Client: My target is peptidase M15A from Desulfotignum. The site mixes greasy helical side chains with acids, bases and a loop. How can a nanobody cover the grease without stranding polar groups?

Target: MTNSISINWADYFPYLQPHEFVCNCTQKCGLQNMTKEHMDRLYAARVFVDKEGVKFDIISGSRCGPWNQHEGGSFSSDHLTGEGTDIFVPGSRHRFLILEALMKAGFRRIGIGRTFLHAGSAGRNPQEVCWLY

Starting nanobody: QVQLQESGGGLEQPGGSLRLSCATSGVISDLDLIGWYRQAPGKQRELVATFTSGGTIAYADFVEGRFTISRDNAKNTVYLQMNGLRPEDTAVYYCHAVEVRFGRPALSRYWGQGTQVTVSS

Predicted complex (target, then binder):
């Protein structure tokens, strides 16, 4: 029985695969707790940019508590609950198209870094926010 | 709303062939993805093949060149040509489509009722 506990990754093939979202901690904890609502939005964004031929490289998905602290994340970070994803952004056109797709897909929490975008969907955190790192 | 109806399943011997069809109630070119999943008893559904939104085709690794997905947009029909069938291909095969809808929900998934493929051992 896999309802409500975990997602079926076949639903996101070929675009998004589970290994891309595993915690990056040095202990290799294996945490991958991505949620269905977050992944459905991310998938919609990914499908949109695929039509533009733009790469959509996942840098970070799930984070365990220690790794989140190591990365400077807040105690309420979207990444802790499988509701945060960082996507690599190598240039200005890439940034525009991924940002457009994330907003259209309904992400209401967007962080803008120099080389990445954070897509956040945790309802416990402030909504309709866009911040700089 | 898109309705999907599969046909063409049946019983085959190892090495045999089947051609599955999926009739859609909507325009195929309006769908972002359309393709085939399968589900064997006691297992999760797995993707077999799909047309992607970027205009390419993706196949699962286990297909190993044996199956070919194709479509006829004028007939709103998707096909799966299955050659070199093996007993492990025994499953219910489902037509599946994705439509990206910006908003809530961000996308819709459509499933047919499935068609049984059985490959004797």
């Amino acid at each position: 029985m896999t309802n409500s506990i975990s997602i079926n990754w076949a639903d996101y093939f070929p675009y998004l695969q589970p290994h891309e979202f595993v915690c990056n901690c040095t202990q290799k904890c294996g945490l991958q707790n991505m949620t269905k609502e977050h992944m459905d939005r991310l998938y919609a964004a990914r499908v949109f940019v695929d039509k533009e031929g733009v790469k959509f490289d996942i840098i970070s998905g799930s984070r365990c508590g220690p790794w989140n602290q190591h990365e400077g994340g807040s105690f309420s970070s979207d990444h802790l609950t499988g509701e945060g994803t960082d996507i690599f952004v190598p240039g200005s056109r890439h940034r525009f198209l991924i940002l457009e797709a994330l907003m259209k897909a309904g992400f209401r929490r967007i962080g803008i870094g120099r080389t990445f975008l954070h897509a956040g969907s945790a309802g416990r955190n402030p909504q309709e926010v866009c911040w700089l790192y | 709303q898109v309705q999907l109806q599969e046909s063409g399943g049946g019983l085959e011997q190892p090495g045999g062939s089947l051609r599955l069809s999926c009739a859609t109630s909507g325009v195929i070119s309006d769908l972002d993805l359309i393709g085939w999943y399968r589900q064997a008893p006691g297992k999760q559904r797995e993707l077999v093949a799909t047309f992607t939104s970027g205009g390419t085709i993706a196949y699962a690794d286990f297909v190993e060149g044996r199956f070919t997905i194709s479509r006829d947009n004028a007939k709103n029909t998707v096909y799966l040509q299955m050659n070199g069938l093996r007993p492990e291909d025994t499953a219910v095969y489902y037509c599946h489509a994705v439509e990206v809808r910006f908003g809530r929900p961000a996308l819709s998934r459509y499933w047919g009722q499935g068609t049984q493929v059985t490959v004797s051992s």

Consultant: Every structure and outcome here comes from computation rather than measurement. Numbering runs sequentially along each chain, without an antibody scheme. Each step modifies the template, the best design so far.

Client: Does the nanobody bind better or worse with T to L at position 52 and L to V at position 107?

Consultant: Better, by prediction, so this becomes the template. In CDR2, threonine only grazes target P14 and Y15, whereas leucine packs against both, plausibly suiting their rings. In CDR3, residue 107 shifts from target D40 and Y43 to Y43 and A44. Either replacement could be responsible.

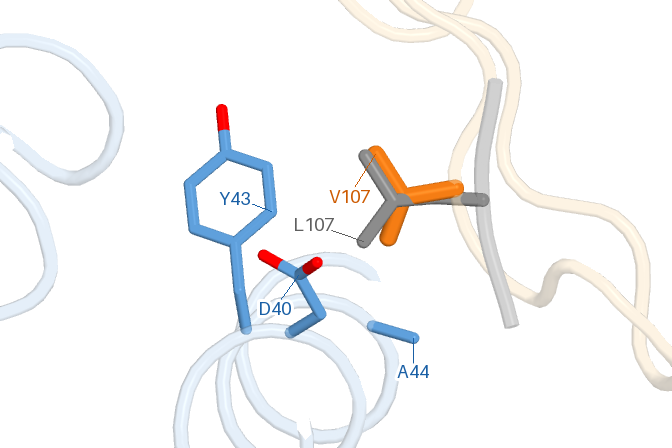
L to V at position 107 near target D40, Y43 and A44, with the old side chain gray, the new orange and target residues blue. In every panel, a dashed line is a polar contact in that particular model; the text counts only contacts that most of the models share.

Client: How do G to P at position 54 and A to G at position 58 stack up?

Consultant: Far behind the template in predicted binding. Proline has no amide hydrogen, which may explain the lost backbone hydrogen bond from CDR2 to target D50. Glycine lacks the methyl that rests on target P14.

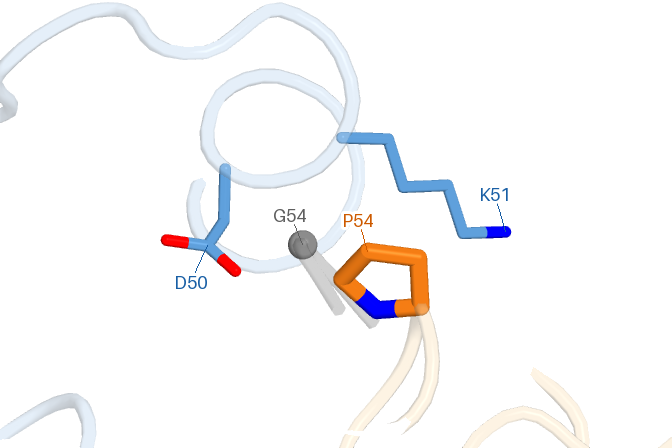
G to P at position 54 near target D50 and K51.

Client: For tighter binding, is S to G at position 53 worth synthesizing, with R to S at position 104 and A to S at position 106?

Consultant: No, predicted binding is much worse. Glycine keeps a backbone bond to target Y15 but loses serine's other hydrogen bonds to Y15, V47 and D50. In CDR3, removing a positive charge near target R41 and bonding to the target's A105 backbone apparently cannot compensate.

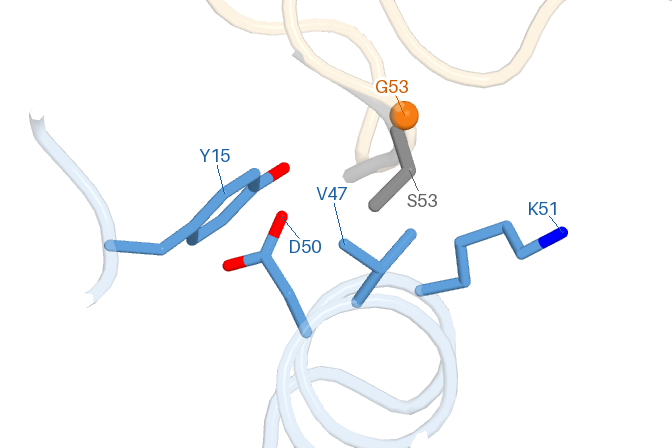
S to G at position 53 near target Y15, V47, D50 and K51.

Client: Does binding rise after L to R at position 33 and F to I at position 102?

Consultant: Yes, it is predicted to rise, giving a new template. In CDR1, leucine's packing on target Y15 and V47 gives way to arginine's hydrogen bonds with Y43 and the backbone of D11 and F13. A long hydrogen-bond donor plausibly suits those loop-side carbonyls. Isoleucine in CDR3 retains target F48 and K104 but loses A105. The pose also shifts, costing binder S53 hydrogen bonds, so credit is hard to divide.

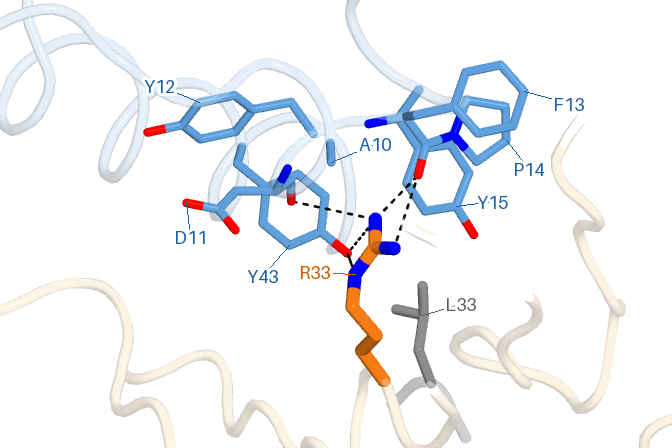
L to R at position 33 near target D11, F13, Y15 and Y43.

Client: Is the interface damaged by D to L at position 32, V to I at position 98 and V to A at position 100?

Consultant: No, predicted binding holds, and the template stays. Leucine trades a salt bridge with target K51 for packing on Y43, A44 and V47, just the residues that alanine at 100 abandons while keeping F48. Isoleucine reaches target D11. Gains and losses may cancel.

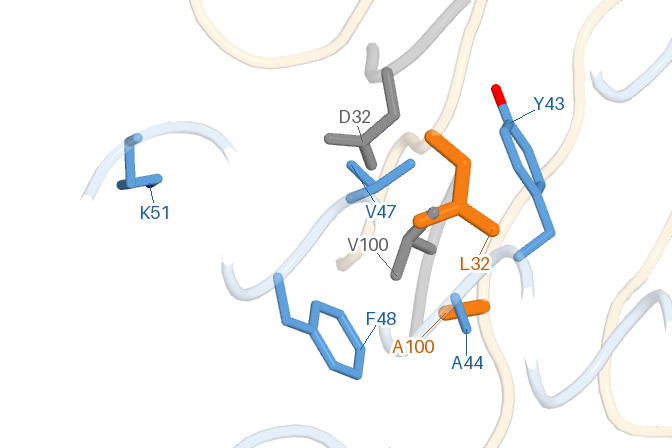
V to A at position 100 and D to L at position 32 near target Y43, A44, V47, F48 and K51.

Client: Explain what L to P at position 52 and V to Q at position 100 do.

Consultant: They severely impair predicted binding. No reliable pose emerges, so the new contacts are unknown. Proline may distort CDR2 at target P14 and Y15, while glutamine puts a polar amide where valine meets a largely nonpolar helix face.

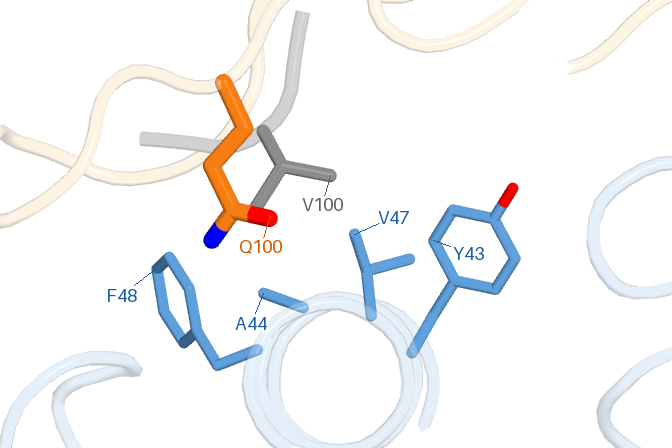
V to Q at position 100, laid onto the earlier pose, near target Y43, A44, V47 and F48.

Client: Better or worse with R to Y at position 33 and A to K at position 106?

Consultant: Far worse in the prediction, again without a dependable pose. Tyrosine probably cannot reproduce arginine's backbone bonds, and lysine puts positive charge where alanine touches target R41.

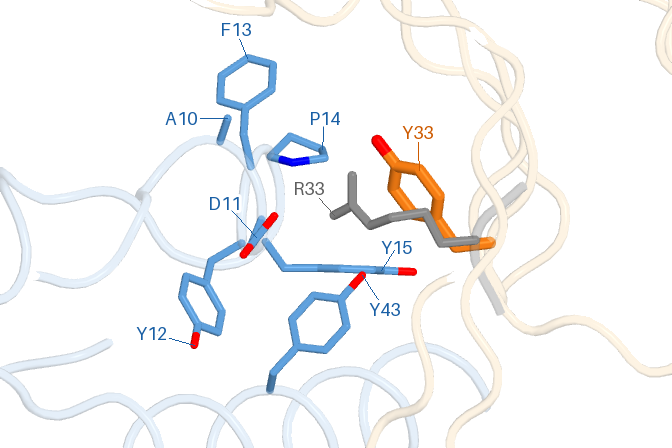
R to Y at position 33 near target D11, F13 and Y43.

Client: Where do L to V at position 52, I to D at position 102 and R to Y at position 104 stand?

Consultant: Behind the template in modelled binding. Valine keeps target P14 and Y15, but aspartate loses F48, a poor partner for a charge. Tyrosine gives up arginine's packing on target R41 and R108 and its bond to the G106 backbone. Those contacts may outweigh arginine's charge repulsion.

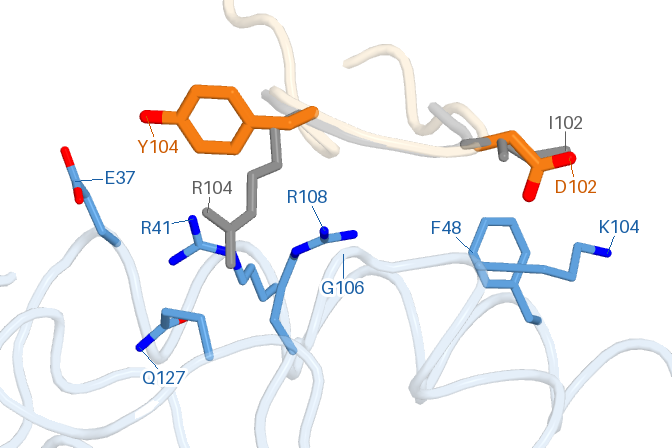
R to Y at position 104 and I to D at position 102 near target R41, F48, K104, G106 and R108.

Client: Should I synthesize S to M at position 53, A to S at position 58 and R to W at position 104?

Consultant: No, predicted binding is worse. Methionine adds packing on target Y15, V47 and D50, but serine hardly reaches P14. Tryptophan keeps target R41 while losing G106 and R108, so the added bulk seems not to repay the losses.

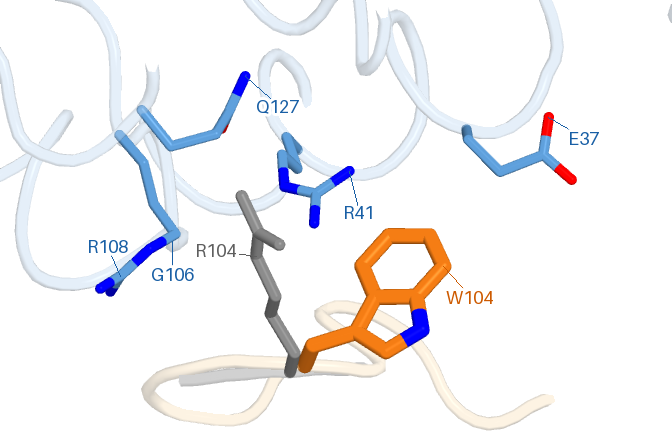
R to W at position 104 near target R41, G106 and R108.

Client: Does binding rise with R to A at position 33, L to V at position 52 and S to R at position 53?

Consultant: No, it is predicted to fall sharply. Alanine is too short for the hydrogen bonds to target D11, F13 and Y43. Valine loses target P14, and the new arginine lies against target K51, probably meeting repulsion.

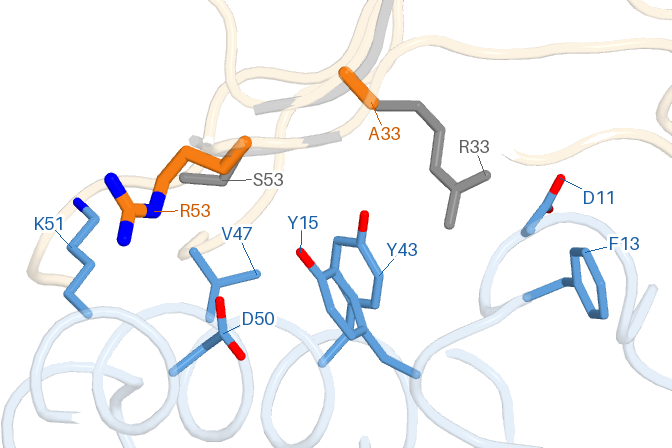
R to A at position 33 and S to R at position 53 near target D11, F13, Y43 and K51.

Client: Would R to E at position 33 and S to V at position 53 harm the interface?

Consultant: Yes, predicted binding suffers badly, although valine gains contacts with target Y15, V47 and K51. Glutamate still bonds to target Y43 but cannot donate to the D11 and F13 carbonyls, suggesting that those backbone bonds matter.

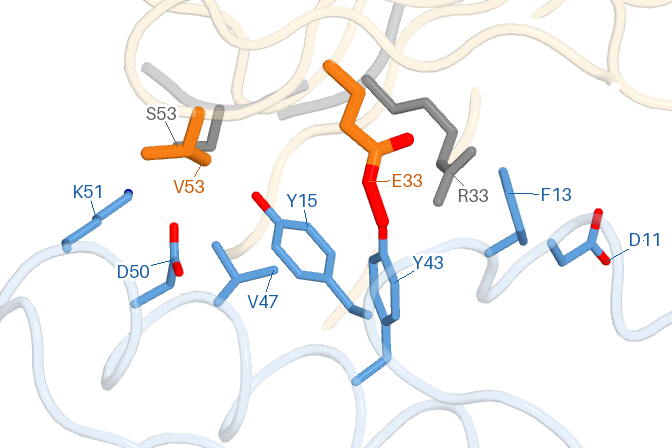
R to E at position 33 and S to V at position 53 near target D11, F13, Y15, Y43, V47 and K51.

Client: What is the effect of R to V at position 33, L to I at position 52 and I to V at position 102?

Consultant: They impair predicted binding. Isoleucine preserves packing on target P14 and Y15, so the likelier causes are the lost hydrogen bonds at 33 and the shorter side chain at 102, which misses target F48.

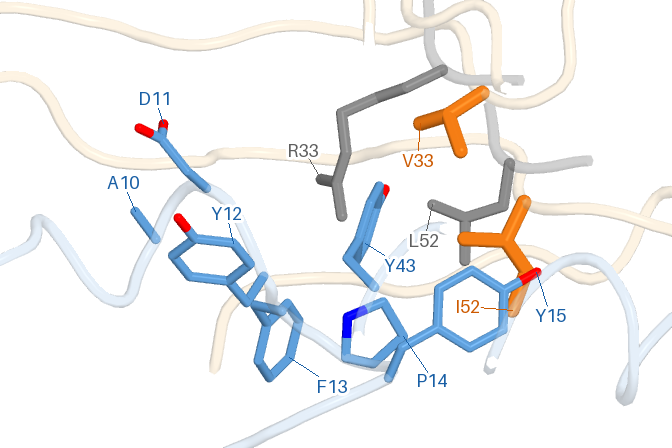
R to V at position 33 and L to I at position 52 near target D11, F13, P14, Y15 and Y43.

Client: Is binding better or worse with S to D at position 53 and V to R at position 107?

Consultant: Much worse, as modelled. Where valine simply packs on target D40, arginine adds a salt bridge and reaches D11 and Y43. However, aspartate sits near target D50, and repulsion there may override those gains.

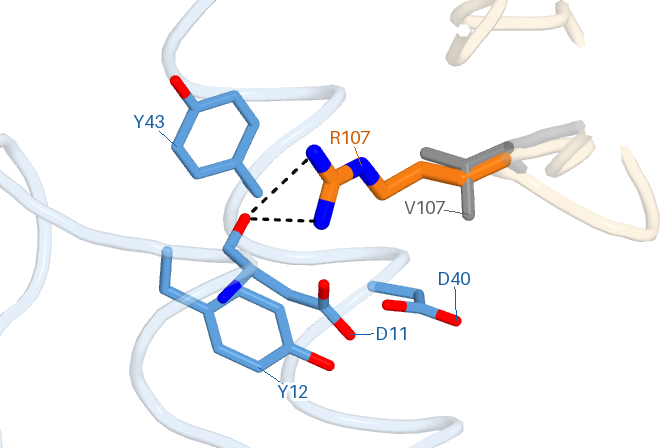
V to R at position 107 near target D11, D40 and Y43.

Client: How do V to T at position 100 and R to Y at position 101 compare?

Consultant: Behind the template in predicted binding. Threonine swaps a methyl for a hydroxyl and loses target V47 and F48, consistent with a preference for nonpolar contact. Position 101 only brushes the target with either residue.

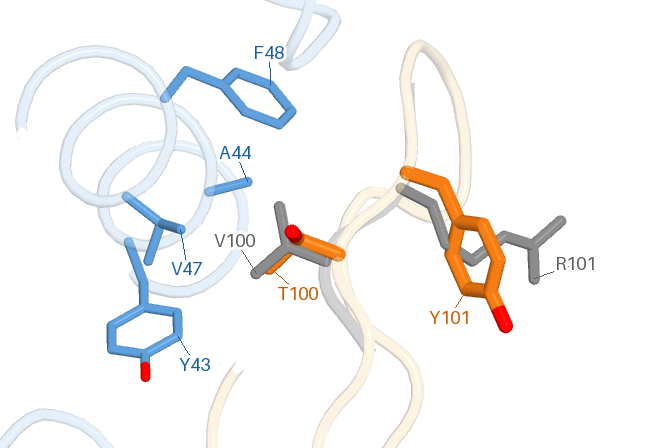
V to T at position 100 and R to Y at position 101 near target Y43, A44, V47 and F48.

Client: Is it worth making G to L at position 54, A to P at position 106 and S to L at position 108?

Consultant: Likely yes: predicted binding improves, and this becomes the template. Leucine at 54 adds packing on target K51. Proline keeps alanine's contact with target R41 and may stiffen CDR3, while binder R104 moves away from that like charge. Position 108 has no lasting contact either way. No replacement is tested alone.

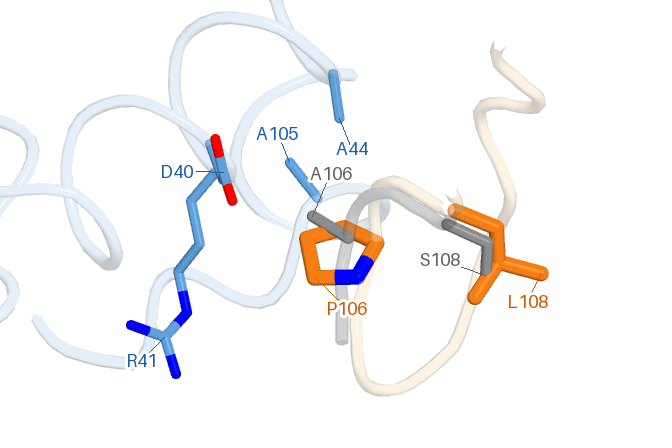
A to P at position 106 and S to L at position 108 near target D40, R41, A44 and A105.

Client: Does binding rise after V to A at position 100 and R to N at position 109?

Consultant: No, the prediction drops steeply, and the pose changes. Alanine loses the target helix, this time without a leucine at 32 to cover it. Asparagine gives up arginine's salt bridge with target D40 and packing on D11, landing by R124 and P126. Two anchors probably go together.

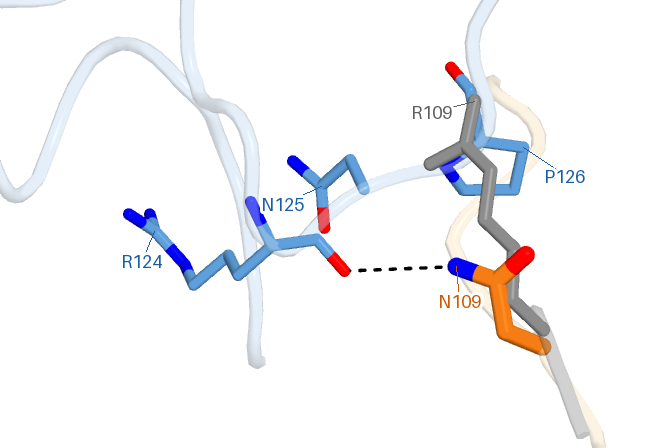
R to N at position 109, with the old binder laid onto the new pose, near target R124, N125 and P126.

Client: Which design comes out best?

Consultant: The template carrying R33, L52, L54, I102, P106, V107 and L108. Its predicted binding is far better than the start's, with a confidently modelled interface.

Final nanobody: QVQLQESGGGLEQPGGSLRLSCATSGVISDLDRIGWYRQAPGKQRELVATFLSLGTIAYADFVEGRFTISRDNAKNTVYLQMNGLRPEDTAVYYCHAVEVRIGRPPVLRYWGQGTQVTVSS

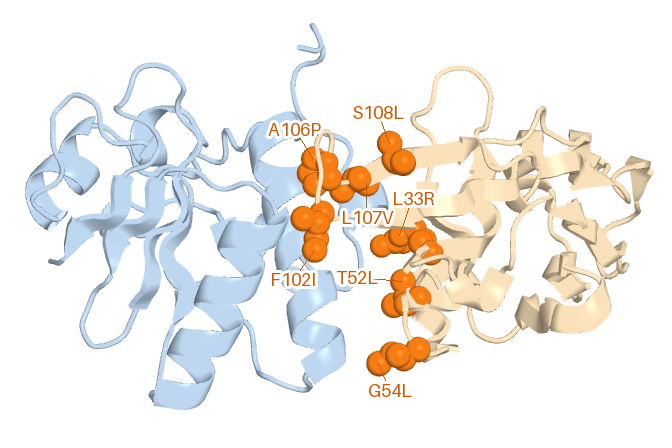
The final complex, with the target pale blue, the binder pale orange and side chains differing from the start as orange spheres.

Client: So what does this target want?

Consultant: The predictions favor a hydrophobic center with well-placed polar anchors. Binder V100 covers target Y43, A44, V47 and F48, and L52 and A58 rest on the loop around target P14. Binder L54, I102 and P106 offer nonpolar surfaces to target K51, K104 and R41, respectively. Position 33 favors arginine, donating to the target backbone, while binder D32 and R109 pair with target K51 and D40.

They disfavor polar residues at 100, shrinking it without compensation, either charge at 53, proline at 52 or 54, and removing arginine from 33, 104 or 109. Because replacements come in groups, each of these preferences remains an inference.